# Design review: a minibinder against a bacterial nucleotidyl transferase domain protein

Target sequence: MRKKSRAEPVTLEKESVKNLLRTLMPELRRIYRVRSLALFGSVVRGEARARSDIDLLVEFEDADFPVSLLEFISLRNFLSDKLGRRVDLVEKQTLRPTLRERILREAESI

Starting binder, 76 residues: SKDELEKILIKMLTELLGDKGKEAFNELKKQFSRFENPEAGRKFVTKQLKALFKESGKLDDEEEDEIIEEMLEYFQ

In silico complex, binder last:
Amino acid sequence: MRKKSRAEPVTLEKESVKNLLRTLMPELRRIYRVRSLALFGSVVRGEARARSDIDLLVEFEDADFPVSLLEFISLRNFLSDKLGRRVDLVEKQTLRPTLRERILREAESI
Amino acid sequence: SKDELEKILIKMLTELLGDKGKEAFNELKKQFSRFENPEAGRKFVTKQLKALFKESGKLDDEEEDEIIEEMLEYFQ
């Protein structure tokens, strides 16, 4: 039986990453309760190297049941598998205000 | 001793979560590091652990509290 493998690595260029993420947004909203997703960090700044993580800022829909740690990890792994790259996923609501403001200044919405 | 505590906690999470245990511990470490106030970070860790334990159904309340106390010693 053929085992599903991680996709070919996306080019570490911000528009390439954003375009691929846009194709995933309907699934992210429906299955993973994602309200918004943004790209930040070295890819946005044009400083990414071959081994750089793709840094993503996520916000989840408000719900009676918050996103669990296991759901968060599942989302991160799903994104990493689809992008063919390591993903550093950061939840907006868990950031201290000063770090959040710095990230938001460079972040680019999907 | 912190290295020893980390190994114990990863083992405990692996018994509860299987292959996901080490990954879950490393994610807790990462998320905790983003709190400026360690007390807020510990409250976050407590909330996440209680949710994991409730979902697993393998522990009574006393066992949960003991594990959480040990985890919080790591997250100082």
């Amino acid at each position: 039986m053929r085992k599903k493998s991680r996709a070919e690595p996306v080019t570490l260029e911000k528009e390439s990453v954003k375009n691929l993420l846009r194709t995933l947004m309907p699934e992210l909203r429906r299955i993973y309760r994602v309200r918004s997703l943004a790209l930040f960090g070295s890819v946005v700044r044009g400083e990414a190297r071959a081994r750089s993580d793709i840094d993503l800022l996520v916000e989840f829909e408000d719900a009676d049941f918050p996103v669990s740690l296991l759901e968060f990890i599942s989302l991160r792994n799903f994104l990493s598998d689809k992008l063919g790259r390591r993903v550093d996923l950061v939840e907006k609501q868990t950031l201290r205000p000063t770090l959040r403001e710095r990230i938001l200044r460079e972040a680019e919405s999907i | 001793s912190k290295d020893e505590l980390e190994k114990i906690l990863i083992k405990m999470l692996t018994e509860l979560l299987g292959d996901k245990g080490k990954e879950a511990f490393n994610e807790l470490k990462k998320q905790f590091s983003r709190f400026e106030n360690p007390e807020a970070g510990r409250k976050f860790v407590t909330k996440q652990l209680k949710a994991l334990f409730k979902e697993s159904g393998k522990l009574d309340d006393e066992e949960e509290d003991e594990i959480i106390e040990e985890m919080l010693e790591y997250f100082q």

The target is a bacterial polymerase nucleotidyl transferase domain-containing protein. Its site includes a hydrophobic helical patch of Leu69, Leu70, Phe72 and Ile73, bordered by polar Arg76 and Asn77. Strand residues Asp88 to Val90 and the stretch from Thr94 to Leu99 complete it. The binder approaches mainly with its second and third helices.

Every structure and outcome here is a computed prediction, and none comes from an assay. Each step is compared with the baseline, the best design so far. All replacements are in the binder, and residues numbered 66 or higher in this review belong to the target.

## Step 1: phenylalanine 35 to methionine, glutamate 36 to aspartate, serine 56 to threonine

Consider these replacements, which tend to improve predicted binding. In the loop after helix 2, Met35 rests against target Thr94, which phenylalanine only grazed, so a flexible chain may fit better than a ring. The shorter Asp36 stays against Arg96 but gives up the salt bridge. Thr56 makes no lasting contact, and Leu17 leaves Leu70. All three carry forward, with the credit unresolved.

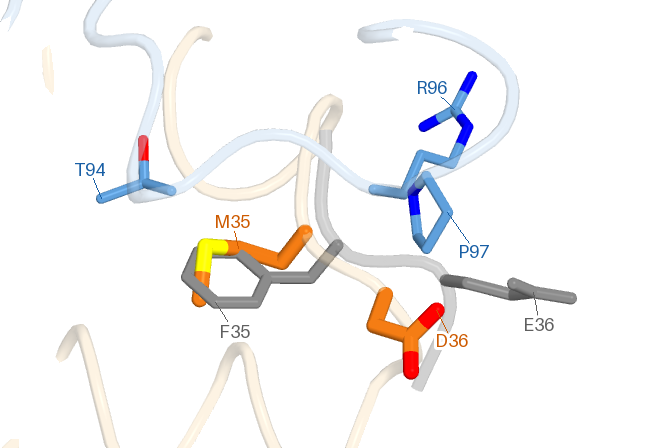
Phenylalanine 35 to methionine and glutamate 36 to aspartate near Thr94, Arg96 and Pro97, with the old binder laid onto the new pose, old side chains gray, new ones orange and target residues blue. In every panel, a dashed line is a polar contact in that particular model; some don't hold up in repeat predictions, and the text doesn't count them.

## Step 2: leucine 9 to glycine, glutamate 27 to isoleucine

With this pair, predicted binding improves. On helix 2, Ile27 trades glutamate's salt bridge with target Arg76 for packing against it, while still covering Leu69, Phe72 and Ile73. A nonpolar side chain plausibly suits this oily patch better than a carboxylate. Binder Lys30 also moves clear of the like-charged Arg76, and Lys47 meets Pro66. Position 9, on helix 1, has no stable target contact either way. Both join the baseline.

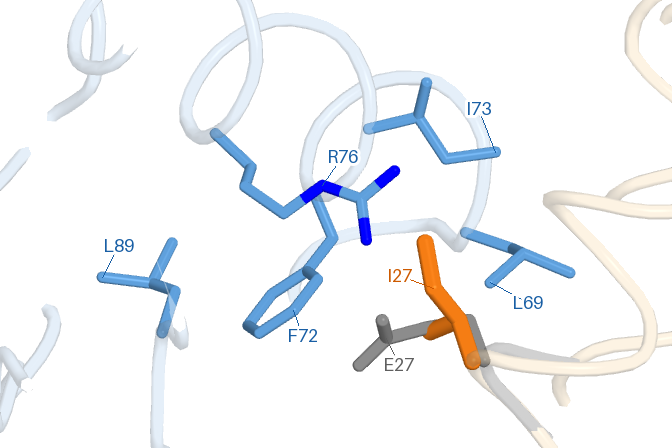
Glutamate 27 to isoleucine among target Leu69, Phe72, Ile73, Arg76 and Leu89.

## Step 3: alanine 24 to threonine, leucine 28 to phenylalanine, arginine 34 to histidine

Bottom line on these helix 2 replacements: much poorer predicted binding. No reliable pose emerges, so only the old contacts offer clues. Arg34 pairs with target Asp88 and lies along Val90, Leu95 and Leu99, a job for which histidine is probably too short and too weakly charged. Larger residues at 24 and 28 may also crowd Leu69. The baseline stands.

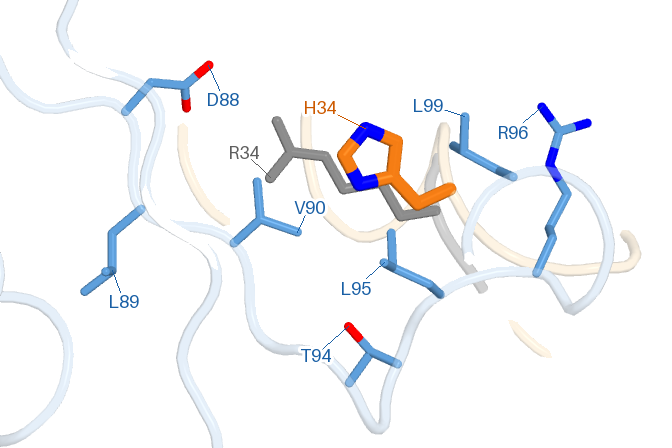
Arginine 34 to histidine near target Asp88, Val90, Leu95 and Leu99.

## Step 4: glutamate 23 to arginine, aspartate 36 to leucine, glutamate 55 to tyrosine

With these introduced, predicted affinity falls sharply, and the binder's placement is too uncertain to read. In the baseline, Glu23 on helix 2 forms a salt bridge with target Arg76 and a hydrogen bond to Asn77, so arginine there could bring repulsion. Tyrosine may disrupt the hydrogen bond from Glu55, on helix 3, to Ser68. Asp36 had only light contacts to lose. None is kept.

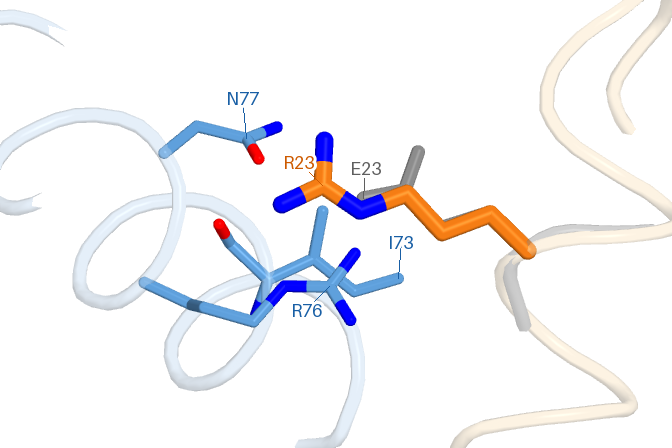
Glutamate 23 to arginine near target Ile73, Arg76 and Asn77, with the variant laid onto the earlier pose.

## Step 5: alanine 24 to isoleucine, aspartate 36 to glutamate

Consider this pair, which tends to worsen predicted binding. Ile24 presses on target Ile73, which alanine only brushed, but Ile27 loses Leu69 and Glu55 loses its bond to Ser68. The added bulk may displace better contacts. Glu36 hardly reaches Arg96 and does not recover its original salt bridge. The pair is dropped.

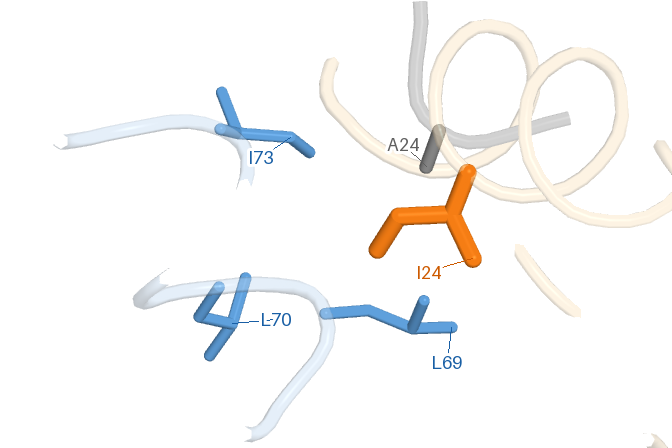
Alanine 24 to isoleucine beside target Leu69, Leu70 and Ile73.

## Step 6: alanine 24 to asparagine, isoleucine 27 to valine, lysine 30 to methionine

With these replacements, predicted binding weakens greatly. Asn24 puts a polar amide against target Leu69 and Ile73, where it probably lacks hydrogen-bond partners. The shorter Val27 no longer reaches Arg76, and Met30 only skims Phe72, Asp88 and Leu89. Binder Arg34 also slips off Val90. The baseline is unchanged.

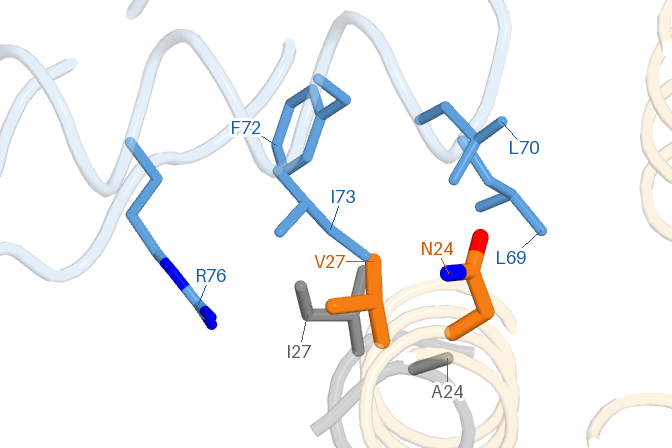
Isoleucine 27 to valine and alanine 24 to asparagine near target Leu69, Phe72, Ile73 and Arg76.

## Step 7: serine 33 to arginine, leucine 52 to isoleucine, glutamate 55 to histidine

Bottom line on this set: poorer predicted binding. Arg33, on helix 2, keeps the backbone hydrogen bond to target Arg96. The likelier trouble is on helix 3, where Ile52 leaves Leu70 and only grazes Leu69, while His55 loses both the Ser68 bond and the packing on Leu70. The set is discarded.

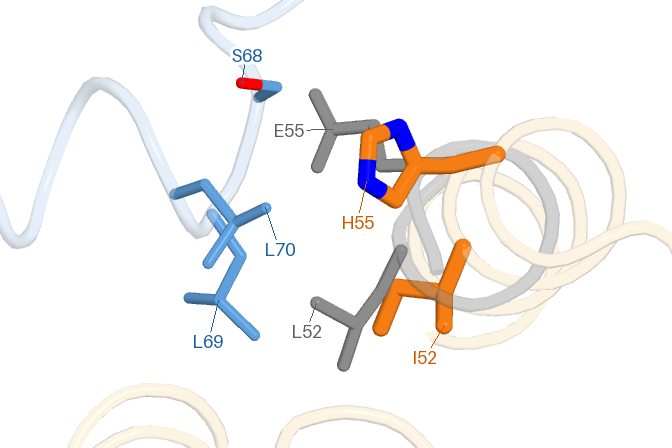
Glutamate 55 to histidine and leucine 52 to isoleucine near target Ser68, Leu69 and Leu70.

## Step 8: glutamate 23 to glutamine, glutamine 48 to histidine

With both introduced, predicted affinity falls. Gln23 rests on target Ile73 and hydrogen-bonds to Arg76, but the salt bridge and the Asn77 bond are gone. On helix 3, His48 loses glutamine's hydrogen bond to the Val67 backbone. New contacts from Lys20 to Ile73 and from Lys30 to Asp88 apparently do not compensate. Neither replacement is kept.

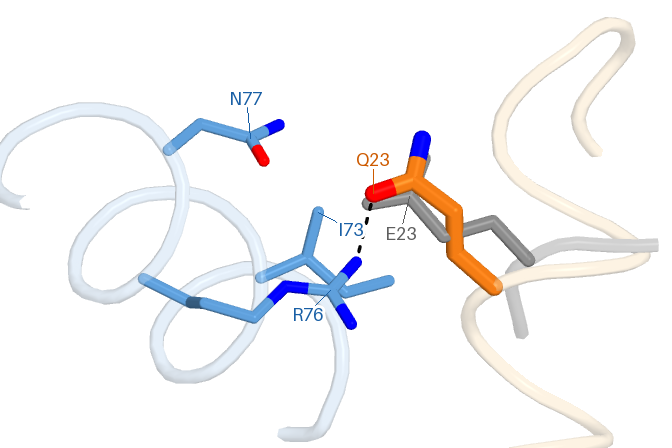
Glutamate 23 to glutamine beside target Ile73, Arg76 and Asn77.

## Step 9: glutamate 23 to glutamine, serine 33 to alanine, alanine 51 to threonine

Consider this combination, which tends to improve predicted binding. This time Gln23 hydrogen-bonds to both Arg76 and Asn77 on the target. A neutral amide can evidently serve here, which casts suspicion on His48 in step 8. Ala33 retains the backbone bond to Arg96 and may favor the helix. Thr51, on helix 3, brushes Ser68, while Lys47 loosens from Pro66. All three enter the baseline.

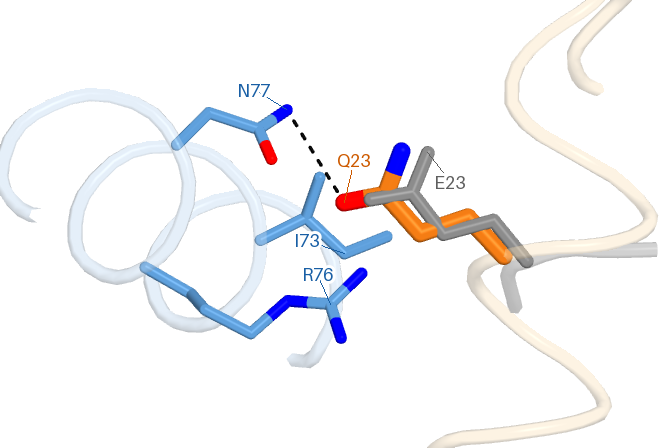
Glutamate 23 to glutamine with target Ile73, Arg76 and Asn77.

## Step 10: arginine 34 to tryptophan, lysine 47 to threonine

With this pair, predicted binding weakens greatly. Trp34 preserves the packing on target Val90, Leu95 and Leu99 and the backbone bond with Arg96, but cannot form the Asp88 salt bridge. Thr47, on helix 3, gives up only a faint touch on Pro66, and Lys20 gains Ile73. The lost charge pair, perhaps compounded by the ring's bulk, is the likelier cause. The baseline stands.

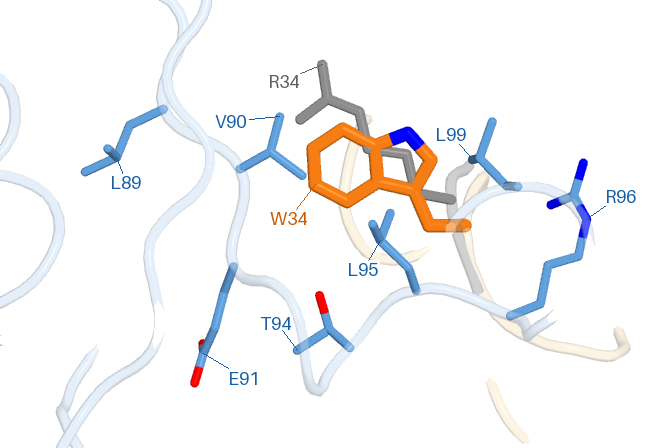
Arginine 34 to tryptophan near target Val90, Leu95, Arg96 and Leu99.

## Step 11: arginine 34 to alanine, leucine 52 to methionine

Bottom line on these two: poorer predicted binding. Ala34 keeps only the backbone bond with target Arg96, shedding both the salt bridge and the hydrophobic packing. Met52 adds Leu69 to its Leu70 contact, yet the design still falls behind, again suggesting that Arg34 matters. Both are dropped.

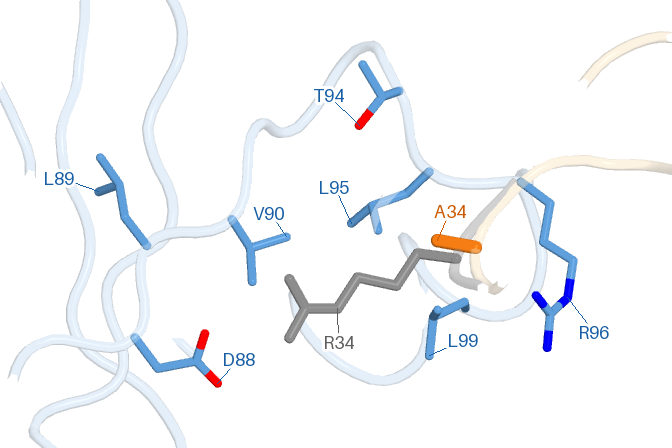
Arginine 34 to alanine near target Asp88, Val90, Leu95 and Arg96.

## Step 12: alanine 24 to leucine, alanine 33 to valine

With these introduced, predicted affinity falls steeply. Leu24 extends alanine's contact with target Leu69 to Leu70 and Ile73, but Glu55 loses Ser68, as in step 5. A large residue at 24 may wedge the surfaces apart. Val33 keeps the backbone bond to Arg96, though its branched side chain is less suited to a helix. Neither carries forward.

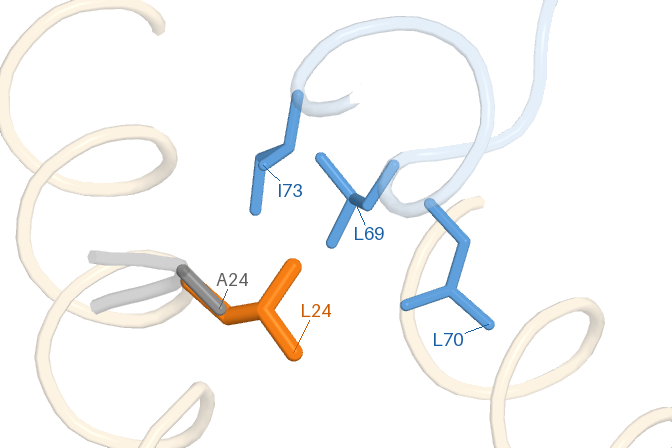
Alanine 24 to leucine against target Leu69, Leu70 and Ile73.

## Step 13: leucine 17 to methionine, glutamine 23 to serine, glutamate 55 to glutamine

Consider this set, which tends to worsen predicted binding. Met17, on helix 1, sits more firmly on target Leu70, Gln55 preserves glutamate's contacts, and Gln48 gains a bond to the Leu69 backbone. The visible loss is at Ser23, which bonds to Arg76 but seems too short to reach Asn77 as well. The baseline is unchanged.

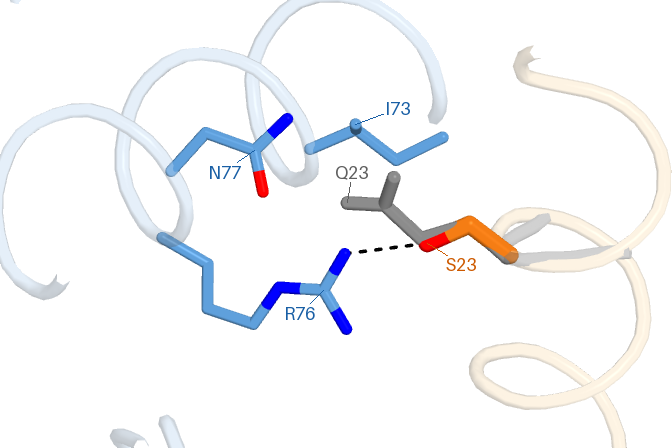
Glutamine 23 to serine near target Ile73, Arg76 and Asn77.

## Step 14: aspartate 19 to glutamate, isoleucine 27 to methionine, asparagine 37 to glycine

With these replacements, predicted binding improves. Met27 covers target Leu69, Phe72, Ile73 and Arg76 just as isoleucine did, perhaps adapting to them more easily. Loop positions 19 and 37 stay off the target, although Asp36, next to the new glycine, settles onto Pro97. Ala24 eases off Leu69. The contacts do not clearly explain the gain, and all three are kept.

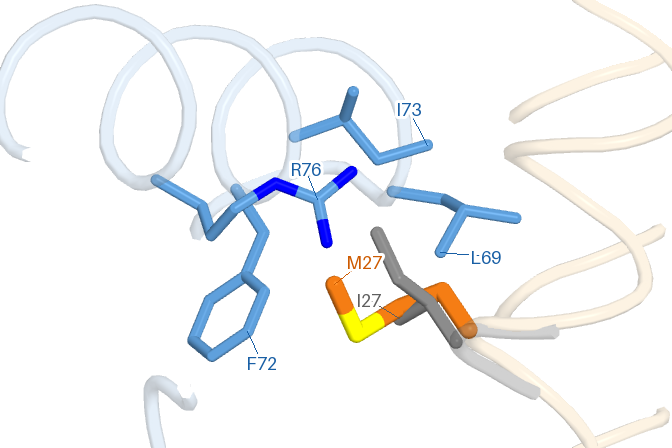
Isoleucine 27 to methionine among target Leu69, Phe72, Ile73 and Arg76.

## Step 15: lysine 20 to leucine, glutamine 48 to lysine

Bottom line on this pair: improved predicted binding. Gln48 has only glancing contacts in the current baseline, whereas Lys48 hydrogen-bonds to the backbone of target Val67. Its long, amine-tipped chain is well suited to reaching a backbone carbonyl. On helix 2, Leu20 replaces a charge near Leu70 with a nonpolar group that brushes both Leu70 and Ile73. Either could help, and both carry forward.

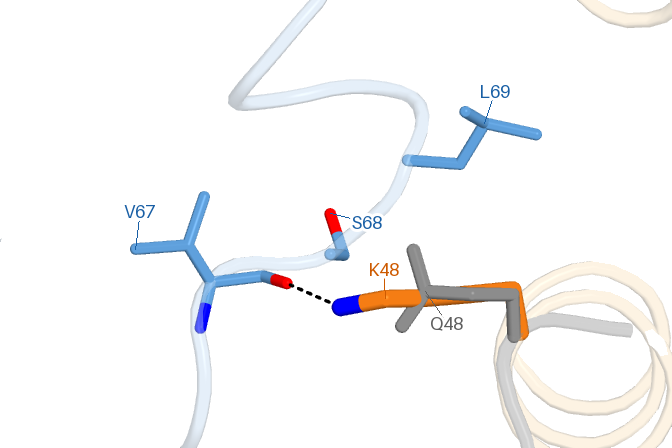
Glutamine 48 to lysine beside target Val67, Ser68 and Leu69.

## Step 16: glutamine 23 to methionine, glutamine 31 to phenylalanine, phenylalanine 44 to leucine

With these introduced, predicted affinity drops sharply. Met23 lies on target Ile73 and Arg76 but forfeits the hydrogen bonds to Arg76 and Asn77. Phe31, on helix 2, gains packing on Leu69, Phe72 and Thr94, and Leu44, on helix 3, keeps Thr94. Thr51 settles on Ser68, but Met27 loses Ile73 and Arg76, and Lys48 swaps its Val67 bond for a salt bridge with Glu91. The interface appears to shift at the expense of established contacts. None is kept.

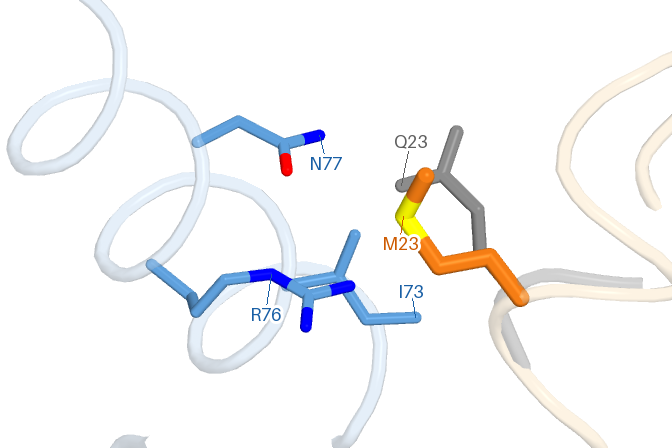
Glutamine 23 to methionine near target Ile73, Arg76 and Asn77.

## Step 17: glutamine 31 to arginine, methionine 35 to leucine, leucine 52 to phenylalanine

Consider these replacements, which tend to worsen predicted binding. Arg31 gains packing on target Phe72 and a salt bridge with Glu91, and Leu35 keeps Thr94. Phe52 moves from Leu70 to Leu69, while Leu20 and Glu55 close in on Leu70. Arg34 loses Val90 and Phe44 loses Thr94, which may outweigh the gains. The baseline stands.

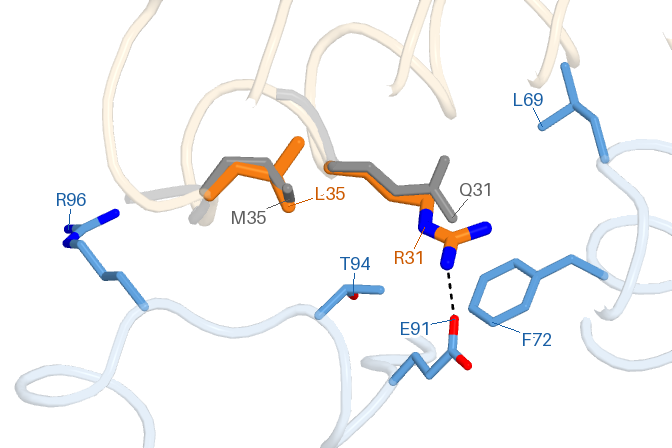
Glutamine 31 to arginine and methionine 35 to leucine near target Phe72, Glu91 and Thr94.

## What the target wants from a binder

The best design is the one from step 15, which accumulates the replacements of steps 1, 2, 9, 14 and 15. It is predicted to bind far better than the start, with a confidently modelled interface.

Final sequence: SKDELEKIGIKMLTELLGELGKQAFNMLKKQFARMDGPEAGRKFVTKKLKTLFKETGKLDDEEEDEIIEEMLEYFQ

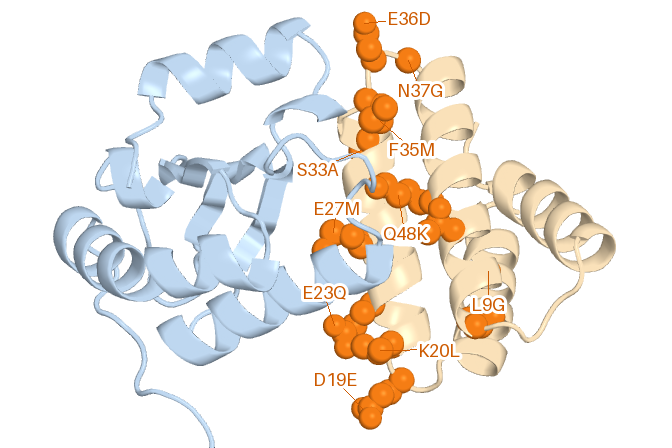
The final complex, with the target pale blue, the binder pale orange and side chains that differ from the start as orange spheres.

Because replacements came in groups, each positional preference is an inference. On the target's hydrophobic patch, the predictions favor methionine or isoleucine at binder position 27, leucines at 28 and 52 against Leu69 and Leu70, and a small alanine at 24. At the patch's edges they favor hydrogen bonding: Gln23 to both Arg76 and Asn77, Lys48 to the Val67 backbone, and Glu55 to Ser68.

Across the site, they favor Arg34, which combines a charge for target Asp88 with a long stem for Val90, Leu95 and Leu99. The backbone at binder positions 33 and 34 holds Arg96, Met35 and Phe44 cover Thr94, and Asp36 rests on Arg96 and Pro97.

The predictions argue against enlarging position 24, replacing Arg34, or putting a positive, nonpolar or short side chain at 23. They also discourage adding contacts, even salt bridges, where the established packing is displaced.